# Mutations in a minibinder directed at the methyltransferase RlmB

The target is RlmB, the 23S rRNA (guanosine-2251-2'-O)-methyltransferase, and the binder is a helical protein of 68 residues. All structures and binding outcomes described here come from prediction, and none has been measured.

Target sequence: MIVYGKNPVLELLKSSPQRIEKILIAKKTHLPKELYQVIQDCSAPVIHVEKRKLDKLSGRKQHQGIIAIIRDIEFWDPHELIKGLINNKEVLLIINHVEDPQNLGNIIRSAEVFGVHGVIIPALRSAGITETVIRASQGAIFHLKLSVVKNILNFIRLIKEEGIWIYSLERGGSDINNVTFNFPLALVIGSEGKGISPSILKDSHEIVSIPMFGKVNSLNVASATAIALFKIHNARECLTN

Starting binder: GRTLEEEMAEARRVYERLARKGLTANKLLVKLWTEQGPALRDLQRRSPAESEALKAEMRELIAEYAAQ

Predicted starting complex, target first:
Amino acid sequence: MIVYGKNPVLELLKSSPQRIEKILIAKKTHLPKELYQVIQDCSAPVIHVEKRKLDKLSGRKQHQGIIAIIRDIEFWDPHELIKGLINNKEVLLIINHVEDPQNLGNIIRSAEVFGVHGVIIPALRSAGITETVIRASQGAIFHLKLSVVKNILNFIRLIKEEGIWIYSLERGGSDINNVTFNFPLALVIGSEGKGISPSILKDSHEIVSIPMFGKVNSLNVASATAIALFKIHNARECLTN
Amino acid sequence: GRTLEEEMAEARRVYERLARKGLTANKLLVKLWTEQGPALRDLQRRSPAESEALKAEMRELIAEYAAQ
């Protein structure tokens, strides 16, 4: 699999340079000083190639003159991920069904920025963690703990038994400004079109909503997730004082 | 549906049963809230203010538990 673009390659190098098989740089490419320095400190082979080779490898995507080659994305065991949550003021993000790689990448970026402990995705039919998702996340994905589960509902029921609070982000719930968040917690988000299934909503401790005051009655799922994670982050910081 | 007072009485009965199990305060509140899920959803539909009152009652029970 490839990681393309200056920022995604930089974040890969900062997080897990040992995963890099080689780095390809287009001739005459100008790299930022930080990226050049981190490449020099990395033991991975650096190969200078024609721009056309990077165009071919990336399918003509915006590689910005640099590609790193890695085996694959590494996933955490979900039981090991949960151990870090229990008895801590931590947040898990559960992405039930997001198909658009740009939305998924933006959600992952927000999760990293707001200090989410880990991200859970379903094994089936979501956009998956593709090269496009990595690029959309600007490489933030390399700083997160990711797990894949077969069945989101079964996973939710499992973590409830461990004392993890379940909040679903959906319309028709409690105003997020008035919710008292309990920790550790999992925030569940769903698809833009279909939202969160009724069975997951029924198994949630609270359904939370972002109040909307305009004529348009919906937010993009990535934007809604960022707002919710910001509110949860602030609630967590208030508890530390 | 039950009145708020009846739901609060039921929440206390469930609390008293769960309090004997030696759970942490957080696990007890998660289990209490889980068992009161149908009541909370019904109250939320009929009267959001009463749903919030039941939530507040359950938090009071856990504060009592944690002080022991």
């Amino acid at each position: 699999m490839i990681v393309y673009g200056k920022n995604p390659v930089l974040e890969l190098l900062k997080s897990s340079p040992q995963r890099i098989e080689k780095i390809l740089i287009a001739k005459k490419t100008h790299l930022p000083k930080e990226l050049y320095q981190v490449i020099q400190d990395c033991s991975a082979p650096v190969i200078h190639v024609e721009k056309r080779k990077l165009d071919k490898l990336s399918g003509r995507k915006q590689h910005q003159g640099i590609i790193a080659i890695i085996r694959d994305i590494e996933f955490w065991d979900p039981h090991e991920l949960i151990k870090g949550l229990i008895n801590n003021k931590e947040v898990l993000l559960i992405i039930n069904h997001v198909e658009d790689p740009q939305n998924l990448g933006n959600i992952i970026r927000s999760a990293e920025v707001f200090g989410v402990h880990g991200v859970i995705i379903p094994a089936l039919r979501s956009a998956g963690i593709t090269e496009t998702v990595i690029r959309a996340s600007q490489g933030a994905i390399f700083h997160l703990k990711l797990s894949v589960v077969k069945n989101i509902l079964n996973f939710i029921r499992l973590i409830k038994e461990e004392g993890i609070w379940i909040y679903s982000l959906e319309r028709g719930g409690s105003d997020i400004n008035n919710v008292t968040f309990n920790f550790p917690l999992a925030l569940v988000i769903g698809s833009e079109g279909k939202g969160i299934s009724p069975s997951i909503l029924k198994d949630s401790h609270e359904i939370v909503s972002i109040p909307m005051f305009g004529k348009v009655n919906s937010l993009n799922v990535a934007s809604a997730t960022a707002i919710a994670l910001f509110k949860i982050h602030n609630a967590r910081e208030c508890l530390t004082n | 549906g039950r009145t708020l007072e009846e739901e609060m009485a039921e929440a206390r009965r469930v609390y008293e049963r769960l309090a004997r199990k030696g759970l942490t305060a957080n696990k007890l509140l998660v289990k209490l809230w889980t068992e009161q899920g149908p009541a909370l959803r019904d109250l939320q539909r009929r009267s959001p203010a009463e749903s919030e009152a039941l939530k507040a009652e359950m938090r009071e029970l856990i504060a009592e538990y944690a002080a022991q």

The target site includes the strand residues Trp165, Glu206 and Ile207. Around them lie helical stretches at Lys160 to Glu162 and Leu201 to Lys202, and loops carrying Gly163, Ser204 and His205. The starting binder meets this surface mainly through helix 2, with helix 3 lying near target Glu206. Each candidate is made from, and compared with, the best design so far, called the reference. Mutated positions always belong to the binder.

(1) Trp33→Tyr makes the modelled interaction weaker. In helix 2, Trp33 rests against target Trp165 and His205 and hydrogen-bonds to the His205 backbone. Tyrosine keeps only the Trp165 contact, probably because its smaller ring and differently placed donor cannot serve both residues. The reference is kept.

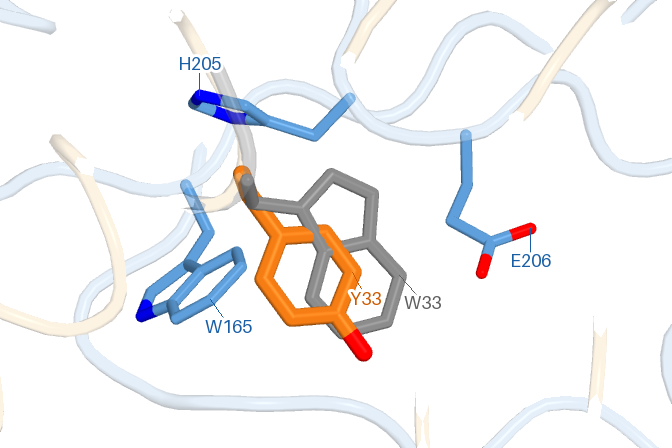
Trp33→Tyr beside target Trp165, His205 and Glu206, with the old side chain in gray, the new one in orange and target residues in blue. Dashes in these pictures mark polar contacts in a single prediction; the text follows the consensus of the predictions, so the two can differ.

(2) Lys27→Arg + Gln44→His leaves predicted binding essentially unchanged. Arg27 retains lysine's packing against target Glu162, and adds a salt bridge to it and a hydrogen bond to the Glu161 backbone. His44, also in helix 2, grazes target Gly172 and Ser174, where glutamine had no lasting contact. The added contacts bring no evident benefit, and neither mutation is retained.

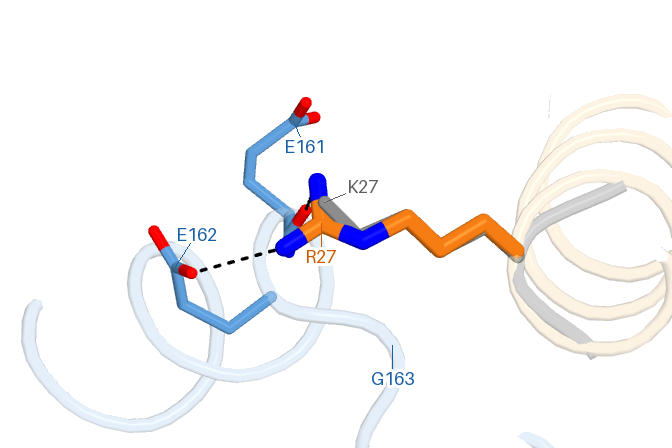
Lys27→Arg with target Glu161, Glu162 and Gly163.

(3) Thr34→Ile + Glu52→Gln + Arg59→Ala gives a much poorer predicted binder, with no reliable placement on the target. Isoleucine lacks the hydroxyl through which Thr34 bonded to target His205. In helix 3, Gln52 removes a negative charge near target Glu206, which would ordinarily help, and Ala59 gives up a marginal contact with target Thr180. The lost hydroxyl is a plausible cause, although it is not isolated. The set is discarded.

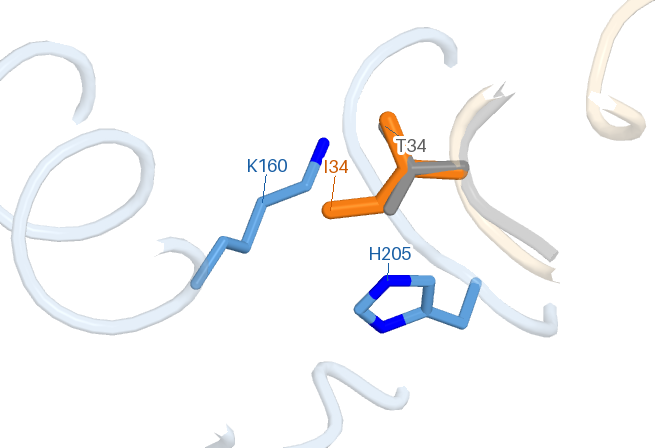
Thr34→Ile, laid onto the reference pose, with target Lys160 and His205.

(4) With Lys31→Arg + Gly37→Leu, the modelled interaction gets stronger. Arg31 preserves the salt bridge to target Glu161 and also bonds to its backbone. Leu37 lies against target Ser204 and His205, where glycine made no consistent contact, and binder Arg41 gains hydrogen bonds to the backbone of target Leu201 and Ser204. Replacing glycine may also steady helix 2, but the mutations cannot be credited separately. This candidate becomes the reference.

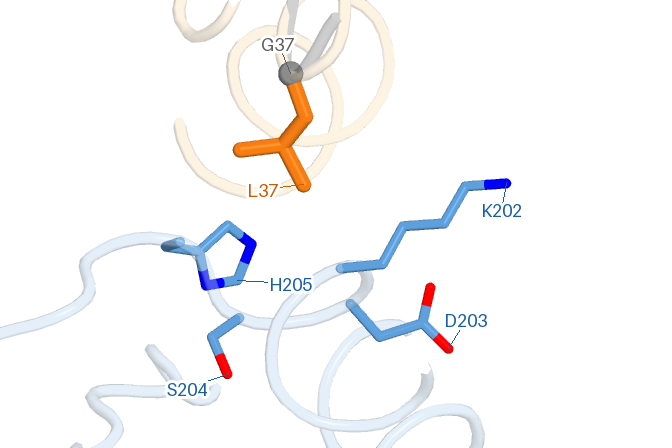
Gly37→Leu with target Lys202, Asp203, Ser204 and His205.

(5) Trp33→Ser sharply weakens the modelled interaction. Serine still touches target Trp165 but loses both the packing and the backbone hydrogen bond at His205. Binder Lys27, Arg31 and Thr34 pick up contacts with target Glu162, Glu161 and Lys160, respectively, yet these apparently cannot replace the large indole ring. Trp33 stays.

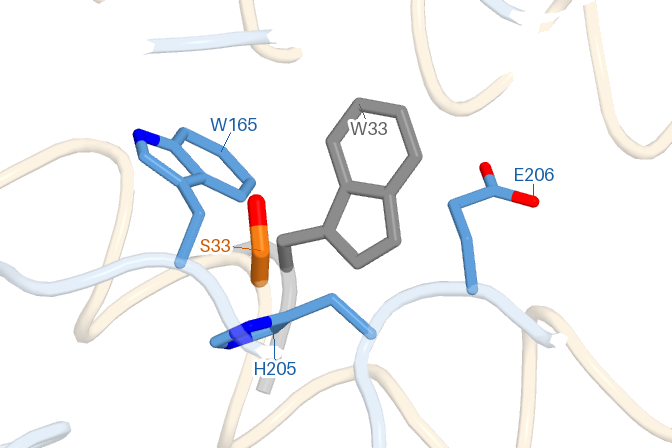
Trp33→Ser with target Trp165, His205 and Glu206.

(6) Lys27→Arg + Leu29→Phe + Thr34→Ser yields a better predicted binder. Arg27 again adds the salt bridge to target Glu162 and the bond to the Glu161 backbone. Phe29 takes over leucine's contact with target Trp165, Ser34 maintains the bond to target His205, and binder Trp33 now also reaches target Glu206. Aromatic packing on Trp165 could contribute, but no single mutation can be given the gain. All three pass into the new reference.

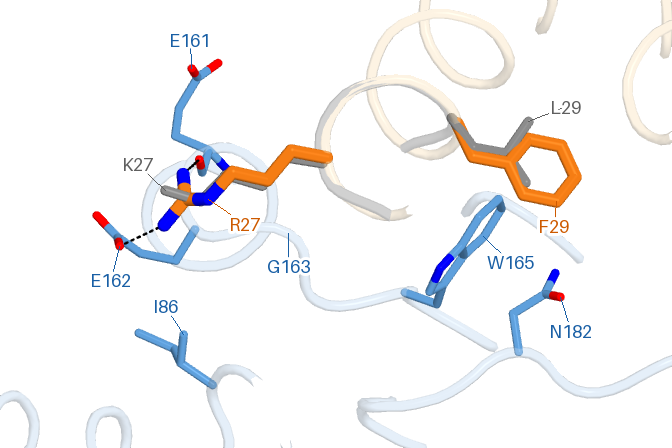
Lys27→Arg and Leu29→Phe with target Glu161, Glu162, Gly163 and Trp165.

(7) Ser51→Arg produces a far poorer predicted binder. Ser51, in helix 3, had no regular partner on the target, whereas arginine forms a salt bridge with target Glu206. That seemingly favorable contact does not explain the decline, and shows that an extra charge pair need not help. The reference stands.

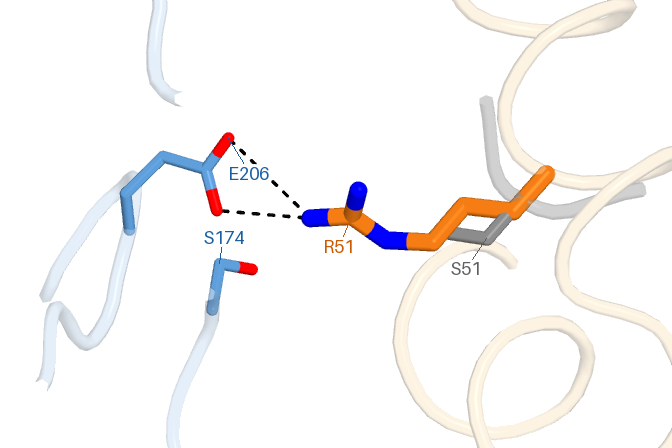
Ser51→Arg with target Ser174 and Glu206.

(8) After Arg27→His, the modelled interaction is much weaker and the binder's position becomes uncertain. Histidine is shorter and mostly neutral, so it probably cannot reproduce arginine's contacts with target Glu162 and the Glu161 backbone. Since lysine also supported a defined complex, a long, positive side chain appears to suit this acidic patch. Arg27 is retained.

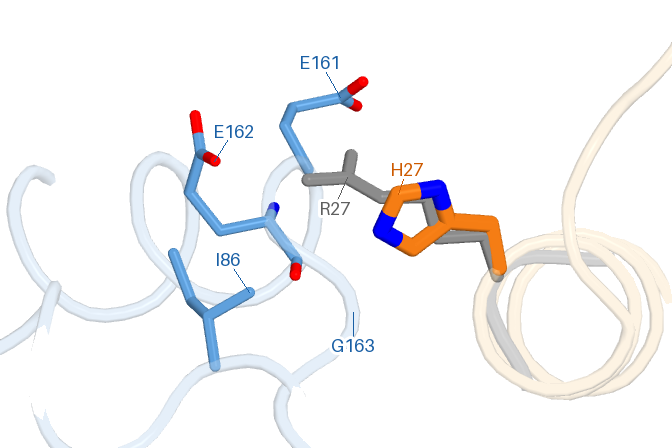
Arg27→His, laid onto the reference pose, with target Glu161, Glu162 and Gly163.

(9) Leu37→Phe + Arg41→Ala + Lys55→Gln is a markedly poorer predicted binder, and no dependable complex emerges. Alanine cannot make the bonds that Arg41 formed with the backbone of target Leu201, Lys202 and Ser204. Neutral Gln55 forfeits the salt bridge to target Glu206, and Phe37 may crowd target Ser204 and His205. Any of these could be responsible, and none is carried forward.

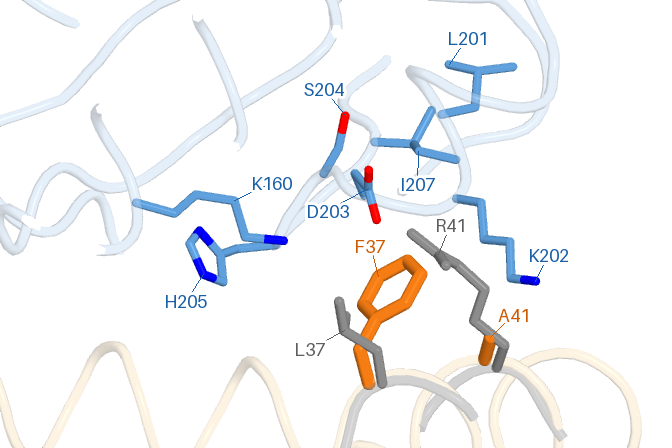
Leu37→Phe and Arg41→Ala, laid onto the reference pose, with target Leu201 to His205 and Ile207.

(10) Leu37→Val makes the modelled interaction stronger. Leucine packed against target Ser204 and His205, while valine only brushes these residues and Lys202. Binder Arg41 loses its bond to the Lys202 backbone and gains packing against target Ile207. The smaller side chain may let this part of helix 2 settle more comfortably, although the contacts alone do not establish that. The candidate becomes the reference.

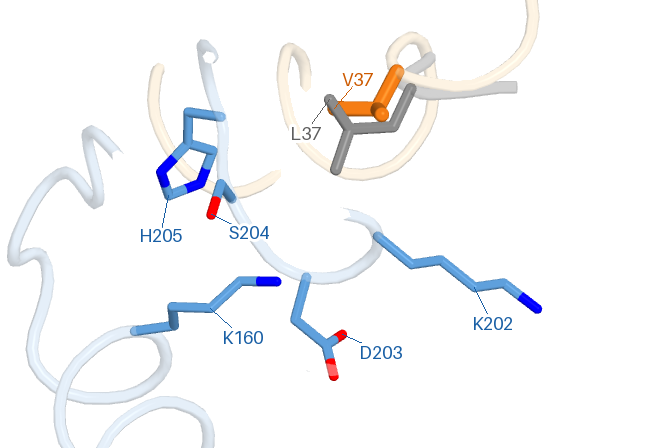
Leu37→Val with target Lys160 and Lys202 to His205.

(11) Val37→His weakens the modelled interaction greatly, leaving no trustworthy arrangement of the two chains. Valine sat lightly against target Lys202, Ser204 and His205. Glycine, valine and leucine all permitted a defined complex, which suggests that a rigid, polar ring fits this space badly. Val37 remains.

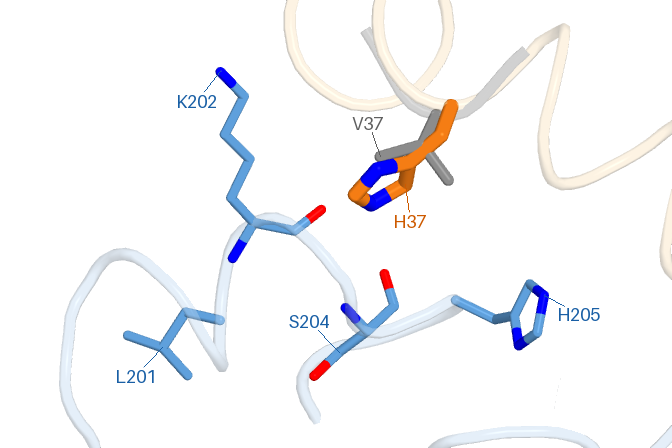
Val37→His with target Leu201, Lys202, Ser204 and His205.

(12) Phe29→Leu + Val30→Ser + Ser34→Thr results in a poorer predicted binder. Leu29 still contacts target Trp165. Ser30 does too, but gives up valine's packing on target Gly163 and bonds to target His205, while the hydroxyl at position 34 switches from His205 to target Lys160. Reduced nonpolar cover around Trp165 may be the cost, though the effects cannot be separated. The reference is unchanged.

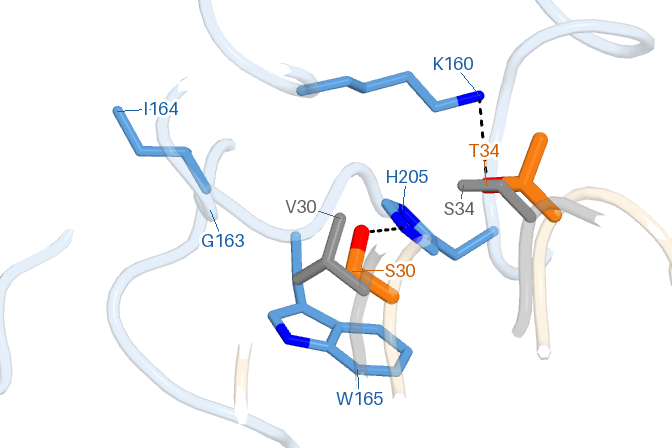
Val30→Ser and Ser34→Thr with target Lys160, Gly163, Trp165 and His205.

(13) With Ser34→Leu + Arg41→Trp + Lys55→Gln, the modelled interaction gets far weaker, and the binder cannot be placed with confidence. The mutations remove the hydroxyl facing target His205, the guanidinium group bonding to the backbone of target Leu201 and Ser204, and the charge paired with target Glu206. Their individual costs are unknown, and the set is dropped.

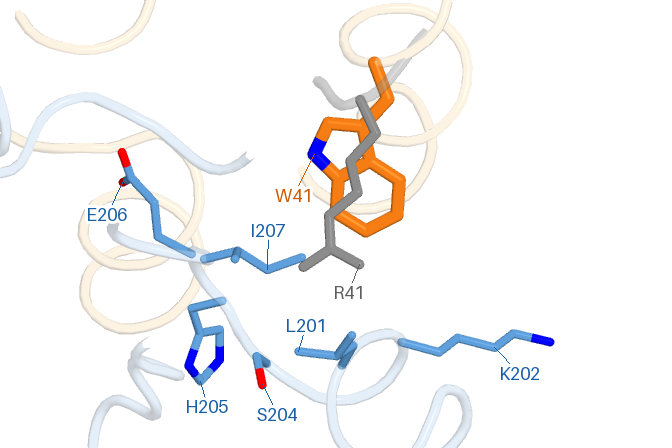
Arg41→Trp, laid onto the reference pose, with target Leu201, Lys202 and Ser204 to Ile207.

(14) Phe29→Tyr + Val30→Thr + Ser34→Ile gives a much poorer predicted binder with no well-defined binding position. Tyr29 and Thr30 bring hydroxyls to positions that packed against target Trp165, while Ile34 removes the hydroxyl that bonded to target His205. Every candidate with a nonpolar residue at position 34 has fared this way, but always alongside other mutations. The reference is kept.

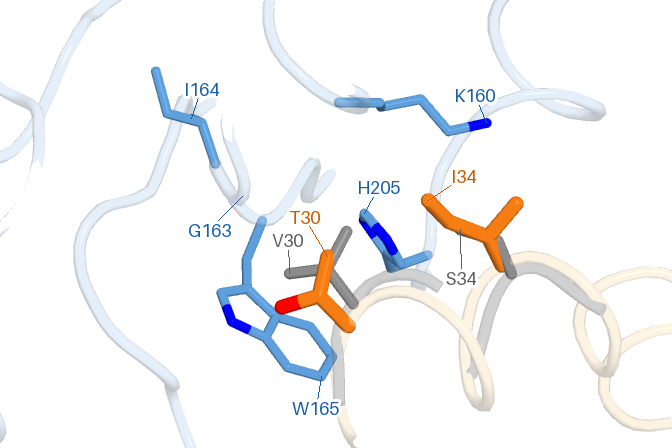
Val30→Thr and Ser34→Ile with target Lys160, Gly163, Trp165 and His205.

(15) Trp33→Leu makes the modelled interaction much weaker, and no convincing complex is predicted. Leucine is hydrophobic, but has neither a broad ring to span target Trp165 and His205 nor a side-chain donor for the His205 backbone. Together with the tyrosine and serine results, this suggests that the site favors both features of the indole. Trp33 is kept.

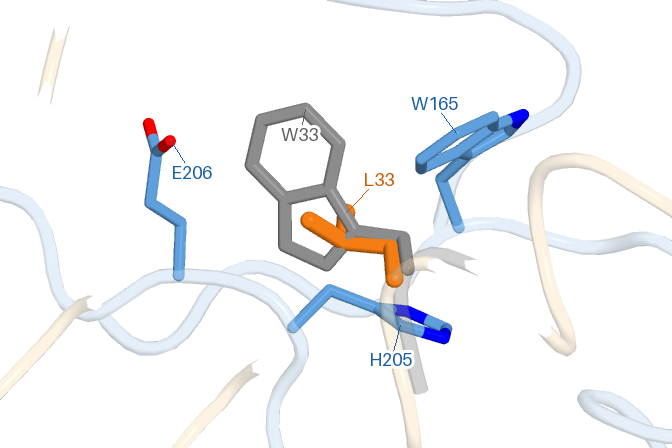
Trp33→Leu with target Trp165, His205 and Glu206.

The best design is candidate 10, which differs from the start by Lys27→Arg + Leu29→Phe + Lys31→Arg + Thr34→Ser + Gly37→Val. It is a far better predicted binder than the starting design, and its interface is modelled with confidence.

Final binder: GRTLEEEMAEARRVYERLARKGLTANRLFVRLWSEQVPALRDLQRRSPAESEALKAEMRELIAEYAAQ

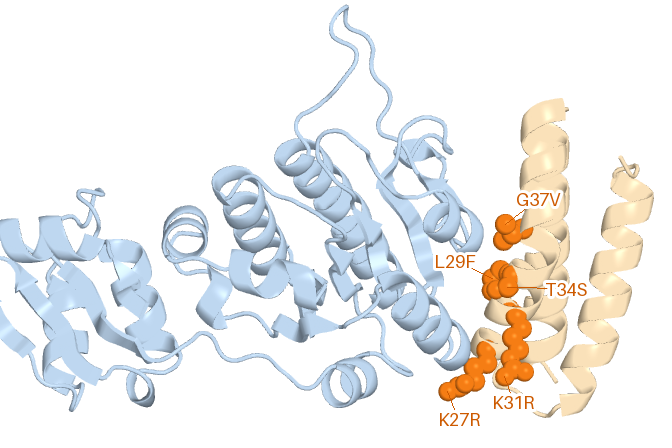
The whole final complex, with the target in pale blue, the binder in pale orange and side chains that differ from the start as orange spheres.

The predictions favor a binder whose helix 2 covers target Trp165 and His205. The clearest preference is for tryptophan at position 33, supported by nonpolar Phe29 and Val30 and a small hydroxyl side chain at position 34. Binder Asn26, never varied, hydrogen-bonds to target Trp165 and the Gly163 backbone. Long, positive side chains at positions 27 and 31 suit target Glu162 and Glu161, and a compact aliphatic residue does best at position 37. Binder Arg41 engages the backbone of target Leu201 and Ser204, and Lys55 pairs with target Glu206, although neither was tested alone.

The predictions argue against replacing Trp33, placing histidine at position 27 or 37, or adding arginine at position 51. Less directly, they disfavor polar residues at position 30, bulky nonpolar ones at position 34, and the joint loss of Arg41 and Lys55.